Scientist: The target is a CheW-like domain-containing protein from Salinivirgaceae, possibly a single domain of it: MTILQHSISVLNYKLGKEILAVNVANVLEVLRNEGVTPIPRSENFVRGIVQFRGEIITVIDFSEKLNLYNNEPTTGKVVIVFNIETPDHSFKVGILADDVMAVENIQPNDIKQVDEITHYYNPEYLEGVVNINDQFVIVLDINKVFSHKEIELIQSVTNEKQ

The starting nanobody, numbered sequentially along its chain, is: QVQLVESGGGVVQPGRSLRLSCAASGSISNEFFMGWYRQAPGKQRELVASIFSAVDYINYADSVKGRFTISRDNSKNTMYLQMNSLKPEDTAVYYCYALYNDNGGPPSGDLTSYWGQGTQVTVSS

Folding the sequences together gives this model.
């Protein structure tokens, strides 16, 4: 008898003192940050742009976007390139991170709602928390992190620099 | 479907070296993520070293930094783990892991995990 396990693969990454996780299905690439090109910005969380496979990708400071102020700003050693899918949009965006750690296979039932975490994070994109090797990992649905207005901003920056 | 086969494990004295190989049955140039994991008796499986495909971004567990080196040879469809200055706490079964887009190309939500069967590494005096 084969027991079917329904696991998902998540990318664990470091942002300040937090360990975050997103579904690997949204991750296109992990880049070394060898220079984000700054642009005149209309929002604090837009750090600039990078070239990715012939495209211009807007780069976001995720600490500022998520209001996850911890104790230290991101070092920005890594740019994680995401493909974001919403009902109305499909677009690419780069996210600054301190490091990428691992790909982990987790069971969705292992993701727990923690009321104190839900109180501080926007519940629309917070999937919950999972314990991996005695560390709490905050699981996000990256497809829900950006508002319509933010998506329009991200796409306008990309189109302006094409 | 991809098959992963590890080799190169064995019994060695502390301070010696081993090189593990993970041969893949298909091209590894399209993997999003490849890695070496290990499991010691009575412990959970843990990441040892990993490589993200397109830019060869490499990450190491703190316990092996400076001693282990991950690499790959896409022409041979093989990933390697060079393990230097081995310690008794490195004793474990070592597993190769790959995360593939079975359709080729960038990740698009159809990723499949593949594990090797494991190779034993024993470091004893």
């Amino acid at each position: 008898m084969t027991i079917l396990q329904h696991s998902i693969s998540v990318l664990n990454y470091k942002l300040g003192k937090e360990i975050l996780a997103v579904n690997v299905a949204n991750v296109l690439e992990v880049l070394r940050n060898e220079g984000v090109t700054p642009i005149p910005r209309s929002e604090n969380f837009v750090r600039g742009i990078v070239q990715f496979r012939g495209e211009i990708i807007t780069v976001i400071d995720f600490s500022e976007k998520l209001n996850l102020y911890n104790n230290e700003p991101t070092t920005g050693k890594v740019v994680i390139v995401f493909n974001i899918e919403t009902p109305d949009h499909s677009f690419k965006v780069g996210i600054l991170a301190d490091d990428v750690m691992a790909v982990e296979n987790i069971q969705p039932n292992d993701i727990k709602q923690v009321d104190e975490i839900t109180h501080y994070y926007n519940p629309e994109y917070l999937e919950g928390v999972v314990n991996i090797n005695d560390q709490f990992v905050i699981v996000l649905d990256i497809n829900k992190v950006f508002s319509h207005k933010e998506i329009e901003l991200i796409q306008s920056v990309t189109n302006e620099k094409q | 479907q991809v098959q992963l086969v590890e080799s190169g494990g064995g019994v060695v004295q502390p301070g010696r070296s081993l090189r593990l190989s993970c041969a893949a049955s298909g091209s590894i140039s399209n993997e999003f993520f490849m890695g070496w994991y290990r499991q010691a008796p009575g412990k959970q499986r843990e990441l040892v070293a990993s490589i993200f495909s397109a830019v060869d971004y490499i990450n190491y567990a703190d316990s092996v930094k400076g001693r282990f080196t991950i690499s790959r040879d896409n022409s041979k469809n093989t990933m390697y783990l060079q393990m230097n200055s081995l310690k008794p706490e490195d004793t474990a079964v070592y597993y190769c892991y790959a995360l593939y887009n079975d359709n080729g190309g960038p990740p698009s939500g159809d990723l499949t995990s593949y594990w090797g069967q494991g190779t034993q590494v024993t470091v004893s005096s």

Colleague: All structures and outcomes here are computed, and none has been confirmed by experiment.

Scientist: Does the design with p.Asn59Gln and p.Leu99Val bind less well than the starting nanobody?

Colleague: Yes, far less well, by prediction. In the parent, Asn59 in CDR2 hydrogen-bonds to the backbone of target Val100 and Met101, while Leu99 in CDR3 rests against target Val24. With one lengthened and the other shortened, no reliable complex emerges, and neither replacement can be singled out.

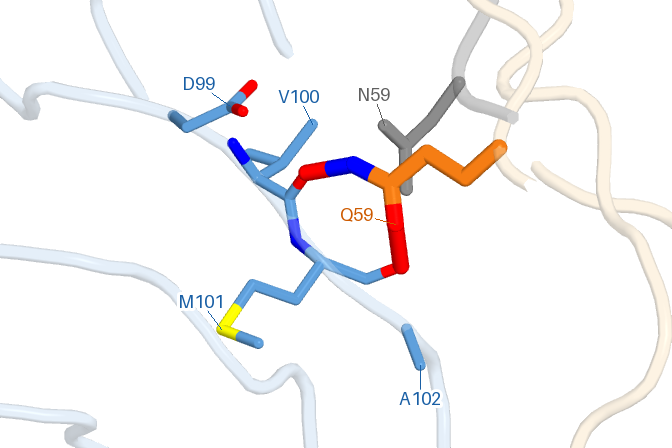
The p.Asn59Gln site by target Asp99 to Ala102, with the old side chain in gray, the new in orange and target residues in blue. In every panel, a dashed line is a polar contact in that particular model; the description keeps to bonds found in a majority of the models.

Scientist: Is the p.Leu111Lys design a poorer binder than the parent?

Colleague: No, it is predicted to be far better, and becomes the parent. Leu111 in CDR3 only packs against target Val24. Lysine keeps that contact and adds hydrogen bonds to the backbone of target Val24 and Val27. It probably suits this spot because its long hydrocarbon stem covers the valine while its amine reaches backbone oxygens.

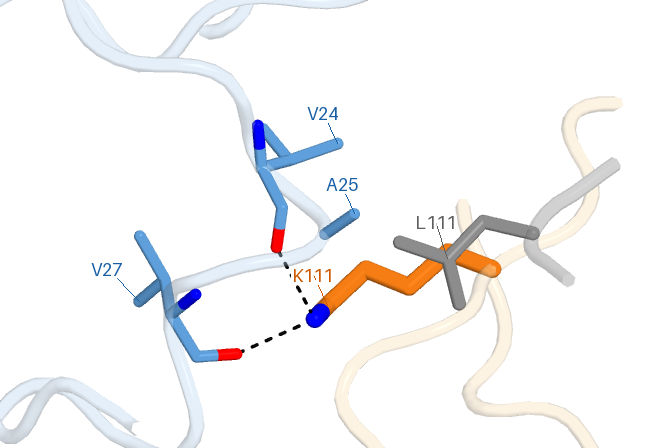
The p.Leu111Lys replacement with target Val24, Ala25 and Val27.

Scientist: What does p.Gly109Ile do to binding?

Colleague: It sharply weakens predicted binding. Gly109 in CDR3 just grazes target Val24, Ala25, Val27 and Leu28. Isoleucine lies against target Ser9 and Val24, and CDR2 even gains contacts, so those don't explain the loss. The loop may need glycine's small size or backbone freedom.

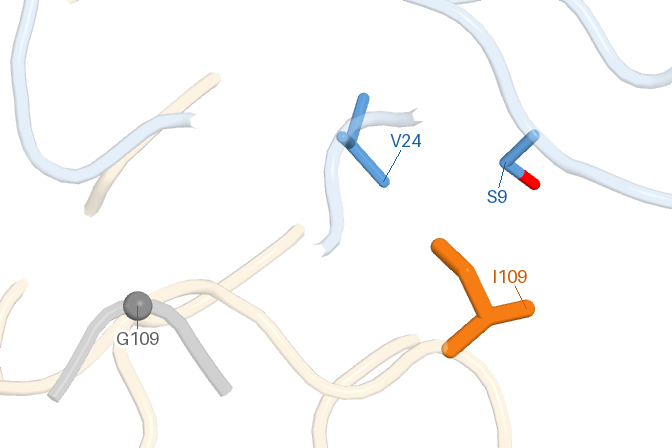
The p.Gly109Ile replacement with target Ser9 and Val24, the old binder laid onto the new pose.

Scientist: Quick sanity check on p.Ala54Ser with p.Pro106Gly: gain, loss, or wash?

Colleague: A predicted wash, so the parent stays. In CDR2, Ser54 hydrogen-bonds to target Glu29, where alanine simply packs. In CDR3, glycine gives up proline's contacts with target Leu28 and Arg53. Binder Asn59 also loses its bond to target Val100. The effects could be small or could cancel.

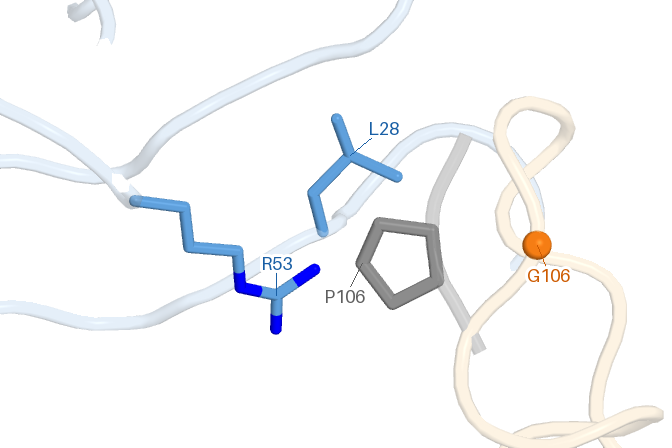
The p.Pro106Gly replacement with target Leu28 and Arg53.

Scientist: What happens to binding with p.Phe52Tyr and p.Asn59Gln together?

Colleague: It is expected to go down. Tyr52 in CDR2 covers target Leu11, Val30 and Val100, as phenylalanine does. Gln59 still bonds to the backbone of target Val100, but its packing moves there from Met101, and binder Phe33 loses target Ala102. The longer amide may fit this strand less well, though this pair alone can't establish that.

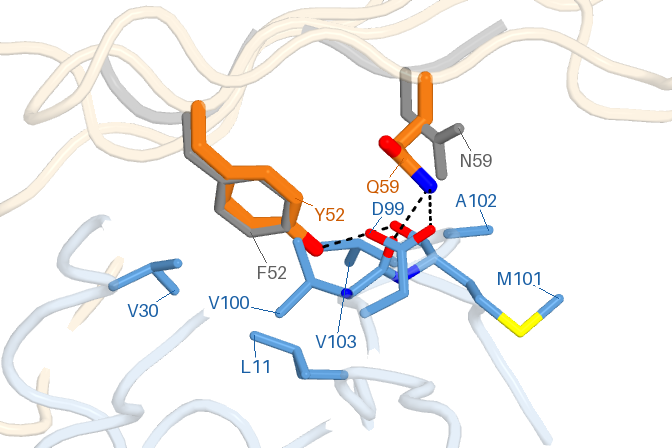
The p.Phe52Tyr and p.Asn59Gln replacements with target Leu11, Val30 and Asp99 to Val103.

Scientist: Does the p.Ser113Ala design bind less well than the parent?

Colleague: No, about as well in the prediction. Neither side chain at this CDR3 position makes lasting contact with the target, so the hydroxyl seems dispensable. The parent is unchanged.

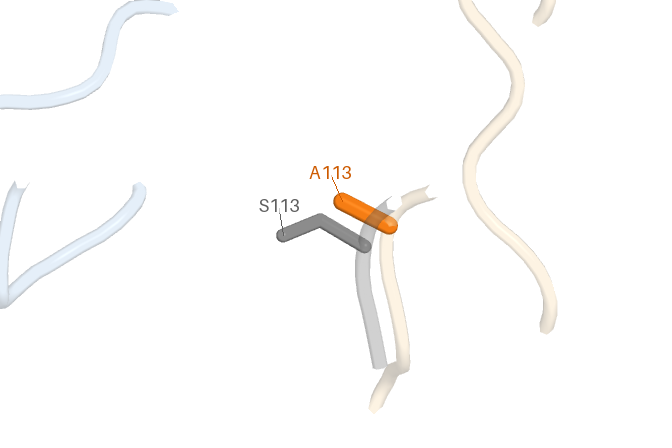
The p.Ser113Ala replacement, with no target residue close enough to draw.

Scientist: Is the design with p.Phe32Asn and p.Gly109Ile a poorer binder?

Colleague: Yes, far poorer by prediction, with no dependable placement on the target. The parent's Phe32 in CDR1 lies against target Val27, a hydrophobic contact that a small polar amide is ill suited to replace. But Ile109 is very costly alone, so asparagine's share is unknown.

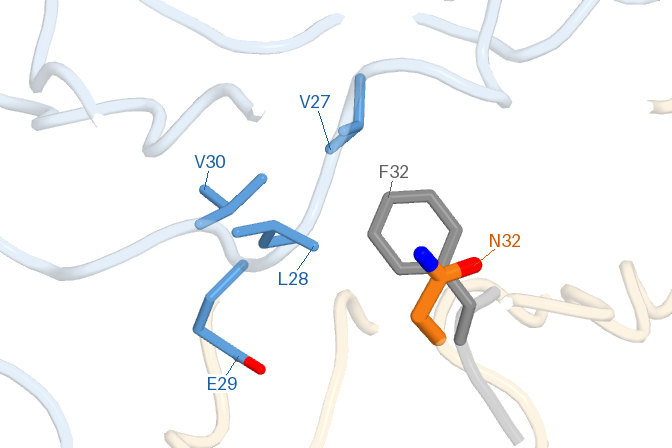
The p.Phe32Asn site with target Val27 to Val30.

Scientist: What does p.Val55Ile do to binding?

Colleague: It strengthens predicted binding, and this design becomes the parent. Val55 in CDR2 touches only target Leu31. Isoleucine spans Val30, Leu31 and Arg32 on that strand and makes a backbone hydrogen bond to Arg32. Binder Phe32 also reaches target Val30, while Tyr57 leaves target Arg32. The extra carbon plausibly helps the loop settle along the strand.

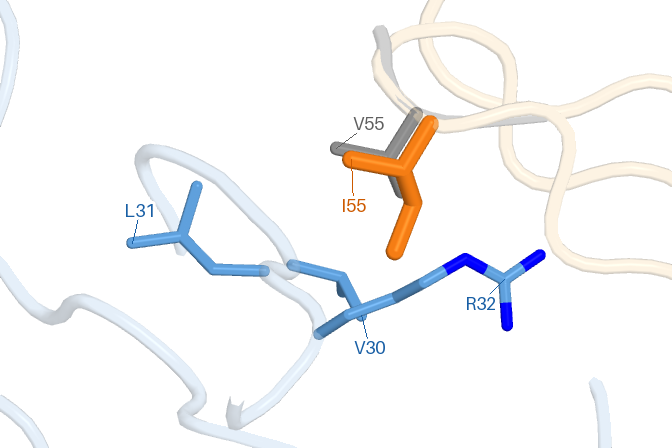
The p.Val55Ile replacement with target Val30, Leu31 and Arg32.

Scientist: Quick sanity check on p.Gly109Ile in this new parent: gain, loss, or wash?

Colleague: A large predicted loss. Isoleucine trades glycine's light touch around target Val24 to Leu28 for packing on target Ser9. Other CDR3 residues find new contacts, but binder Lys111 loses its bond to target Val24, and Tyr57 and Tyr97 lose packing. In both parents, the bulky branched residue seems to disturb how the loop sits.

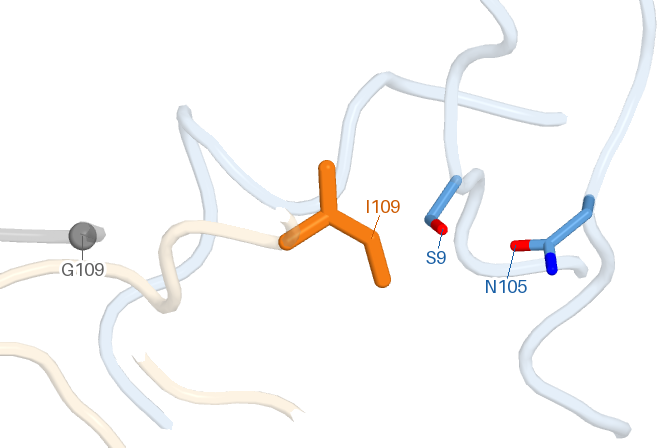
The p.Gly109Ile replacement with target Ser9 and Asn105, the old binder laid onto the new pose.

Scientist: What happens to binding with p.Asp110Gly and p.Thr112Arg?

Colleague: The prediction is that it drops. In CDR3, position 110 only brushes target Ala25 and position 112 has no stable target contact, before or after. The contacts don't explain it. Altered charge or flexibility on either side of binder Lys111 is a possibility.

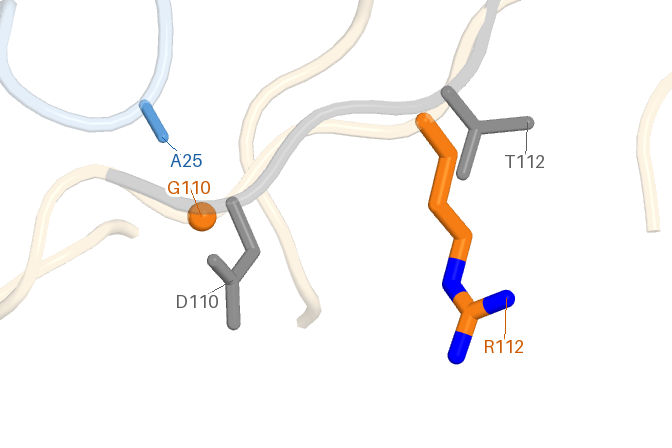
The p.Asp110Gly and p.Thr112Arg replacements with target Ala25.

Scientist: Does the p.Phe52Val design bind less well than the parent?

Colleague: Yes, it is modelled as binding far less well. The binder's Phe52 bridges target Leu11, Val30 and Val100, a hydrophobic patch assembled from three strands. Valine reaches only Val30, presumably leaving much of that patch unfilled.

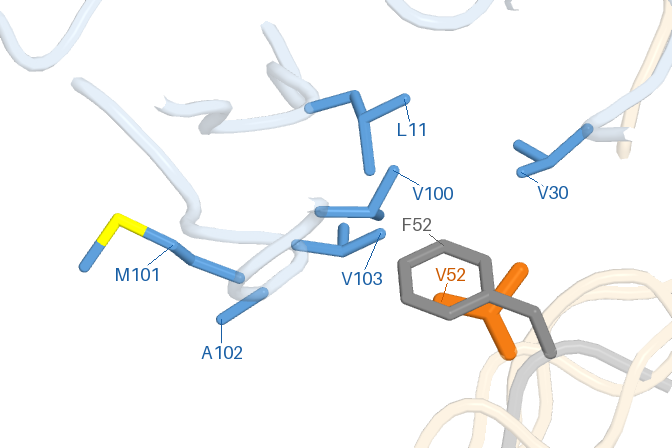
The p.Phe52Val replacement with target Leu11, Val30 and Val100 to Val103.

Scientist: Is the design with p.Phe52Tyr alone a poorer binder?

Colleague: No, it is predicted to be equivalent, and the parent stays. Tyrosine keeps all three contacts, adds target Met101 and Val103, and hydrogen-bonds to the Met101 backbone, while binder Phe32 loses target Val30. The ring appears to be what matters. This also points to Gln59 as the liability in the earlier pairing, although the parent differs.

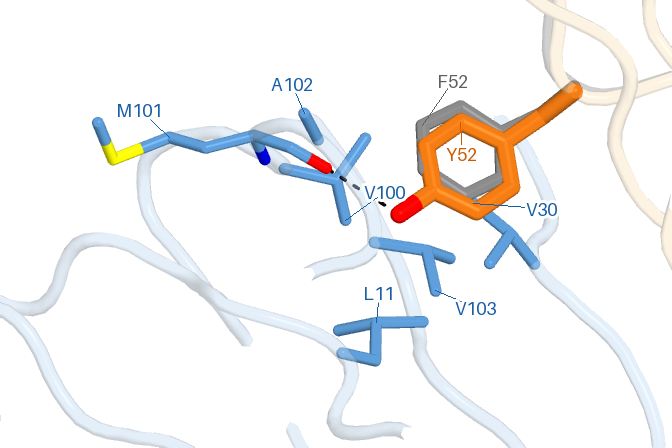
The p.Phe52Tyr replacement with target Leu11, Val30 and Val100 to Val103.

Scientist: What do p.Met34Ala and p.Tyr57Lys do to binding?

Colleague: They strengthen it in the prediction, and both are carried forward. Tyr57 in CDR2 packs against target Val78, Asp99 and Val100 and hydrogen-bonds to Asp99. Lysine forms a salt bridge with that aspartate and still lies against Val100, though binder Leu47 and Phe52 each lose a contact. The charge pairing is an attractive explanation. Position 34 in CDR1 has no persistent target contact either way, but an indirect contribution can't be excluded.

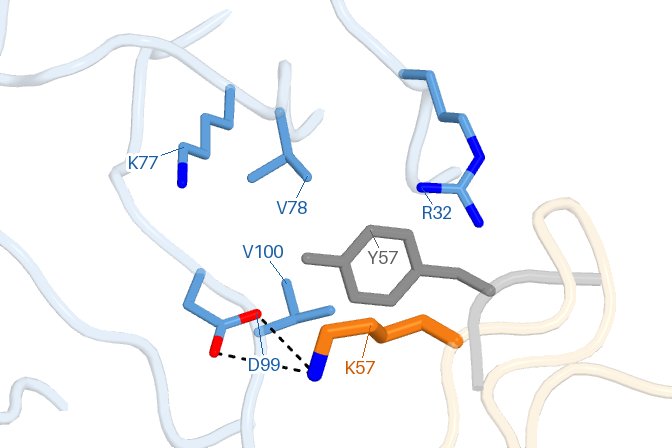
The p.Tyr57Lys replacement with target Arg32, Lys77, Val78, Asp99 and Val100.

Scientist: Quick sanity check on p.Lys111Ser: gain, loss, or wash?

Colleague: A loss, as computed. Serine retains neither the packing on target Val24 nor the bonds to the Val24 and Val27 backbone. The binder shifts, and its Pro106 leaves target Arg53. Polarity alone seems insufficient: leucine has reach, serine has a hydrogen-bond donor, and lysine has both.

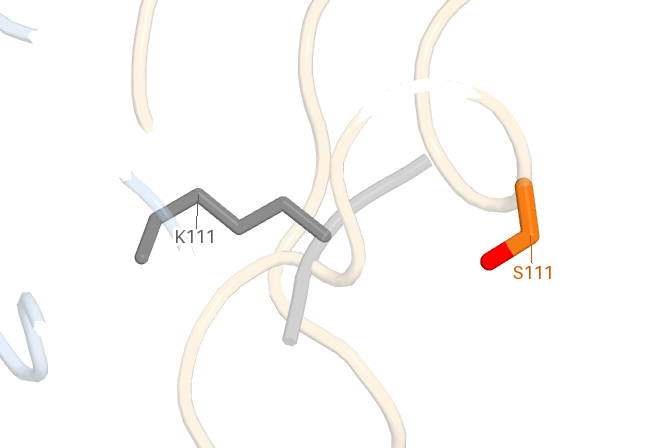
The p.Lys111Ser replacement, the old binder laid onto the new pose, with no target residue close enough to draw.

Scientist: What happens to binding in the p.Phe33Ala design?

Colleague: It is predicted to fall steeply. Phe33 in CDR1 sits on target Ala102 and Val103, and alanine holds neither. Binder Ala54, Asn59 and Pro106 lose packing too, suggesting that the ring both covers this strand and steadies the neighbouring loops.

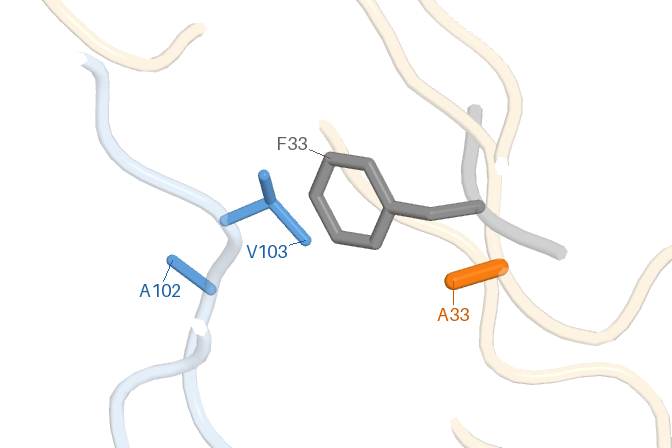
The p.Phe33Ala replacement with target Ala102 and Val103.

Scientist: Does the p.Phe32Leu design bind less well than the parent?

Colleague: Yes, less well in the prediction. Phenylalanine touches target Val27 and Val30, whereas leucine keeps Val27 but exchanges Val30 for the charged Glu29. Despite new contacts from binder Phe52 and Asn101, Lys111 loses its bond to target Val24 and Pro106 loses target Arg53. The broad ring probably fits between the two valines better.

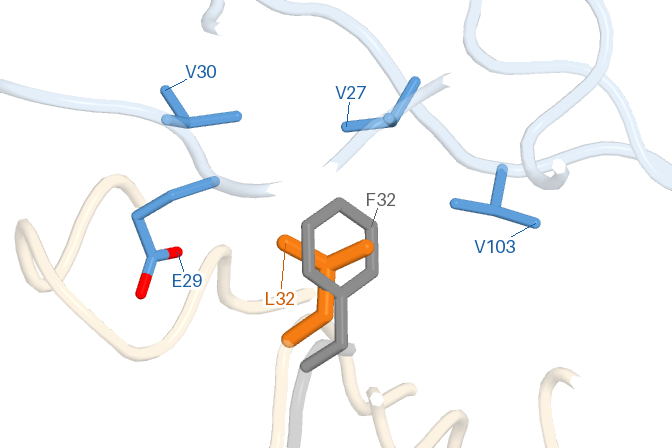
The p.Phe32Leu replacement with target Val27, Glu29, Val30 and Val103.

Scientist: Is the p.Pro106Leu design a poorer binder?

Colleague: No, its predicted binding is about the same, so proline stays. Leucine loses proline's contacts with the target's Phe52 and Arg53, but binder Gly105 and Gly109 gain backbone hydrogen bonds to target Arg53 and Ala25, respectively. These may compensate. Together with the glycine design, this suggests a tolerant position.

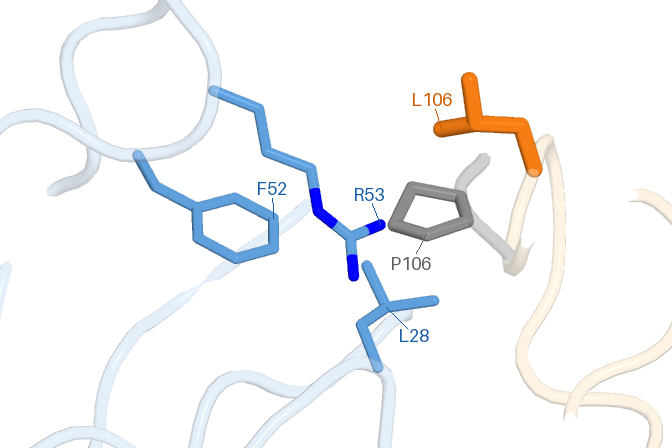
The p.Pro106Leu replacement with target Leu28, Phe52 and Arg53.

Scientist: Which design is best overall?

Colleague: The one carrying p.Met34Ala, p.Val55Ile, p.Tyr57Lys and p.Leu111Lys. It has a confidently modelled interface and is predicted to bind far better than the start: QVQLVESGGGVVQPGRSLRLSCAASGSISNEFFAGWYRQAPGKQRELVASIFSAIDKINYADSVKGRFTISRDNSKNTMYLQMNSLKPEDTAVYYCYALYNDNGGPPSGDKTSYWGQGTQVTVSS

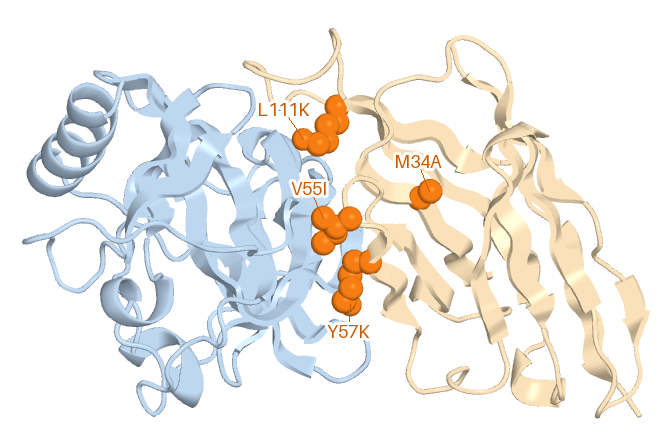
The final complex, with the target in pale blue, the binder in pale orange and side chains that differ from the start as orange spheres.

Scientist: So what does this target want from a binder?

Colleague: The predictions favor aromatic rings over its hydrophobic surface: phenylalanine or tyrosine at binder position 52 for target Leu11 and Val100, Phe33 for target Ala102 and Val103, and Phe32 for target Val27 and Val30. Binder Ile55 extends that coverage along target Val30 to Arg32.

Around the rings, they favor polar groups with the right reach. Binder Lys111 meets the backbone of target Val24 and Val27, and Asn59 that of target Val100 and Met101. Framework Tyr37, never varied, bonds to the backbone of target Val103. Binder Lys57 pairs with target Asp99, though its predicted benefit comes together with Ala34.

Binder positions 106 and 113 look forgiving. The predictions argue against shrinking the rings, shortening Lys111 or putting a bulky residue like isoleucine at Gly109, and less firmly against lengthening Asn59 or making the paired replacements at 110 and 112.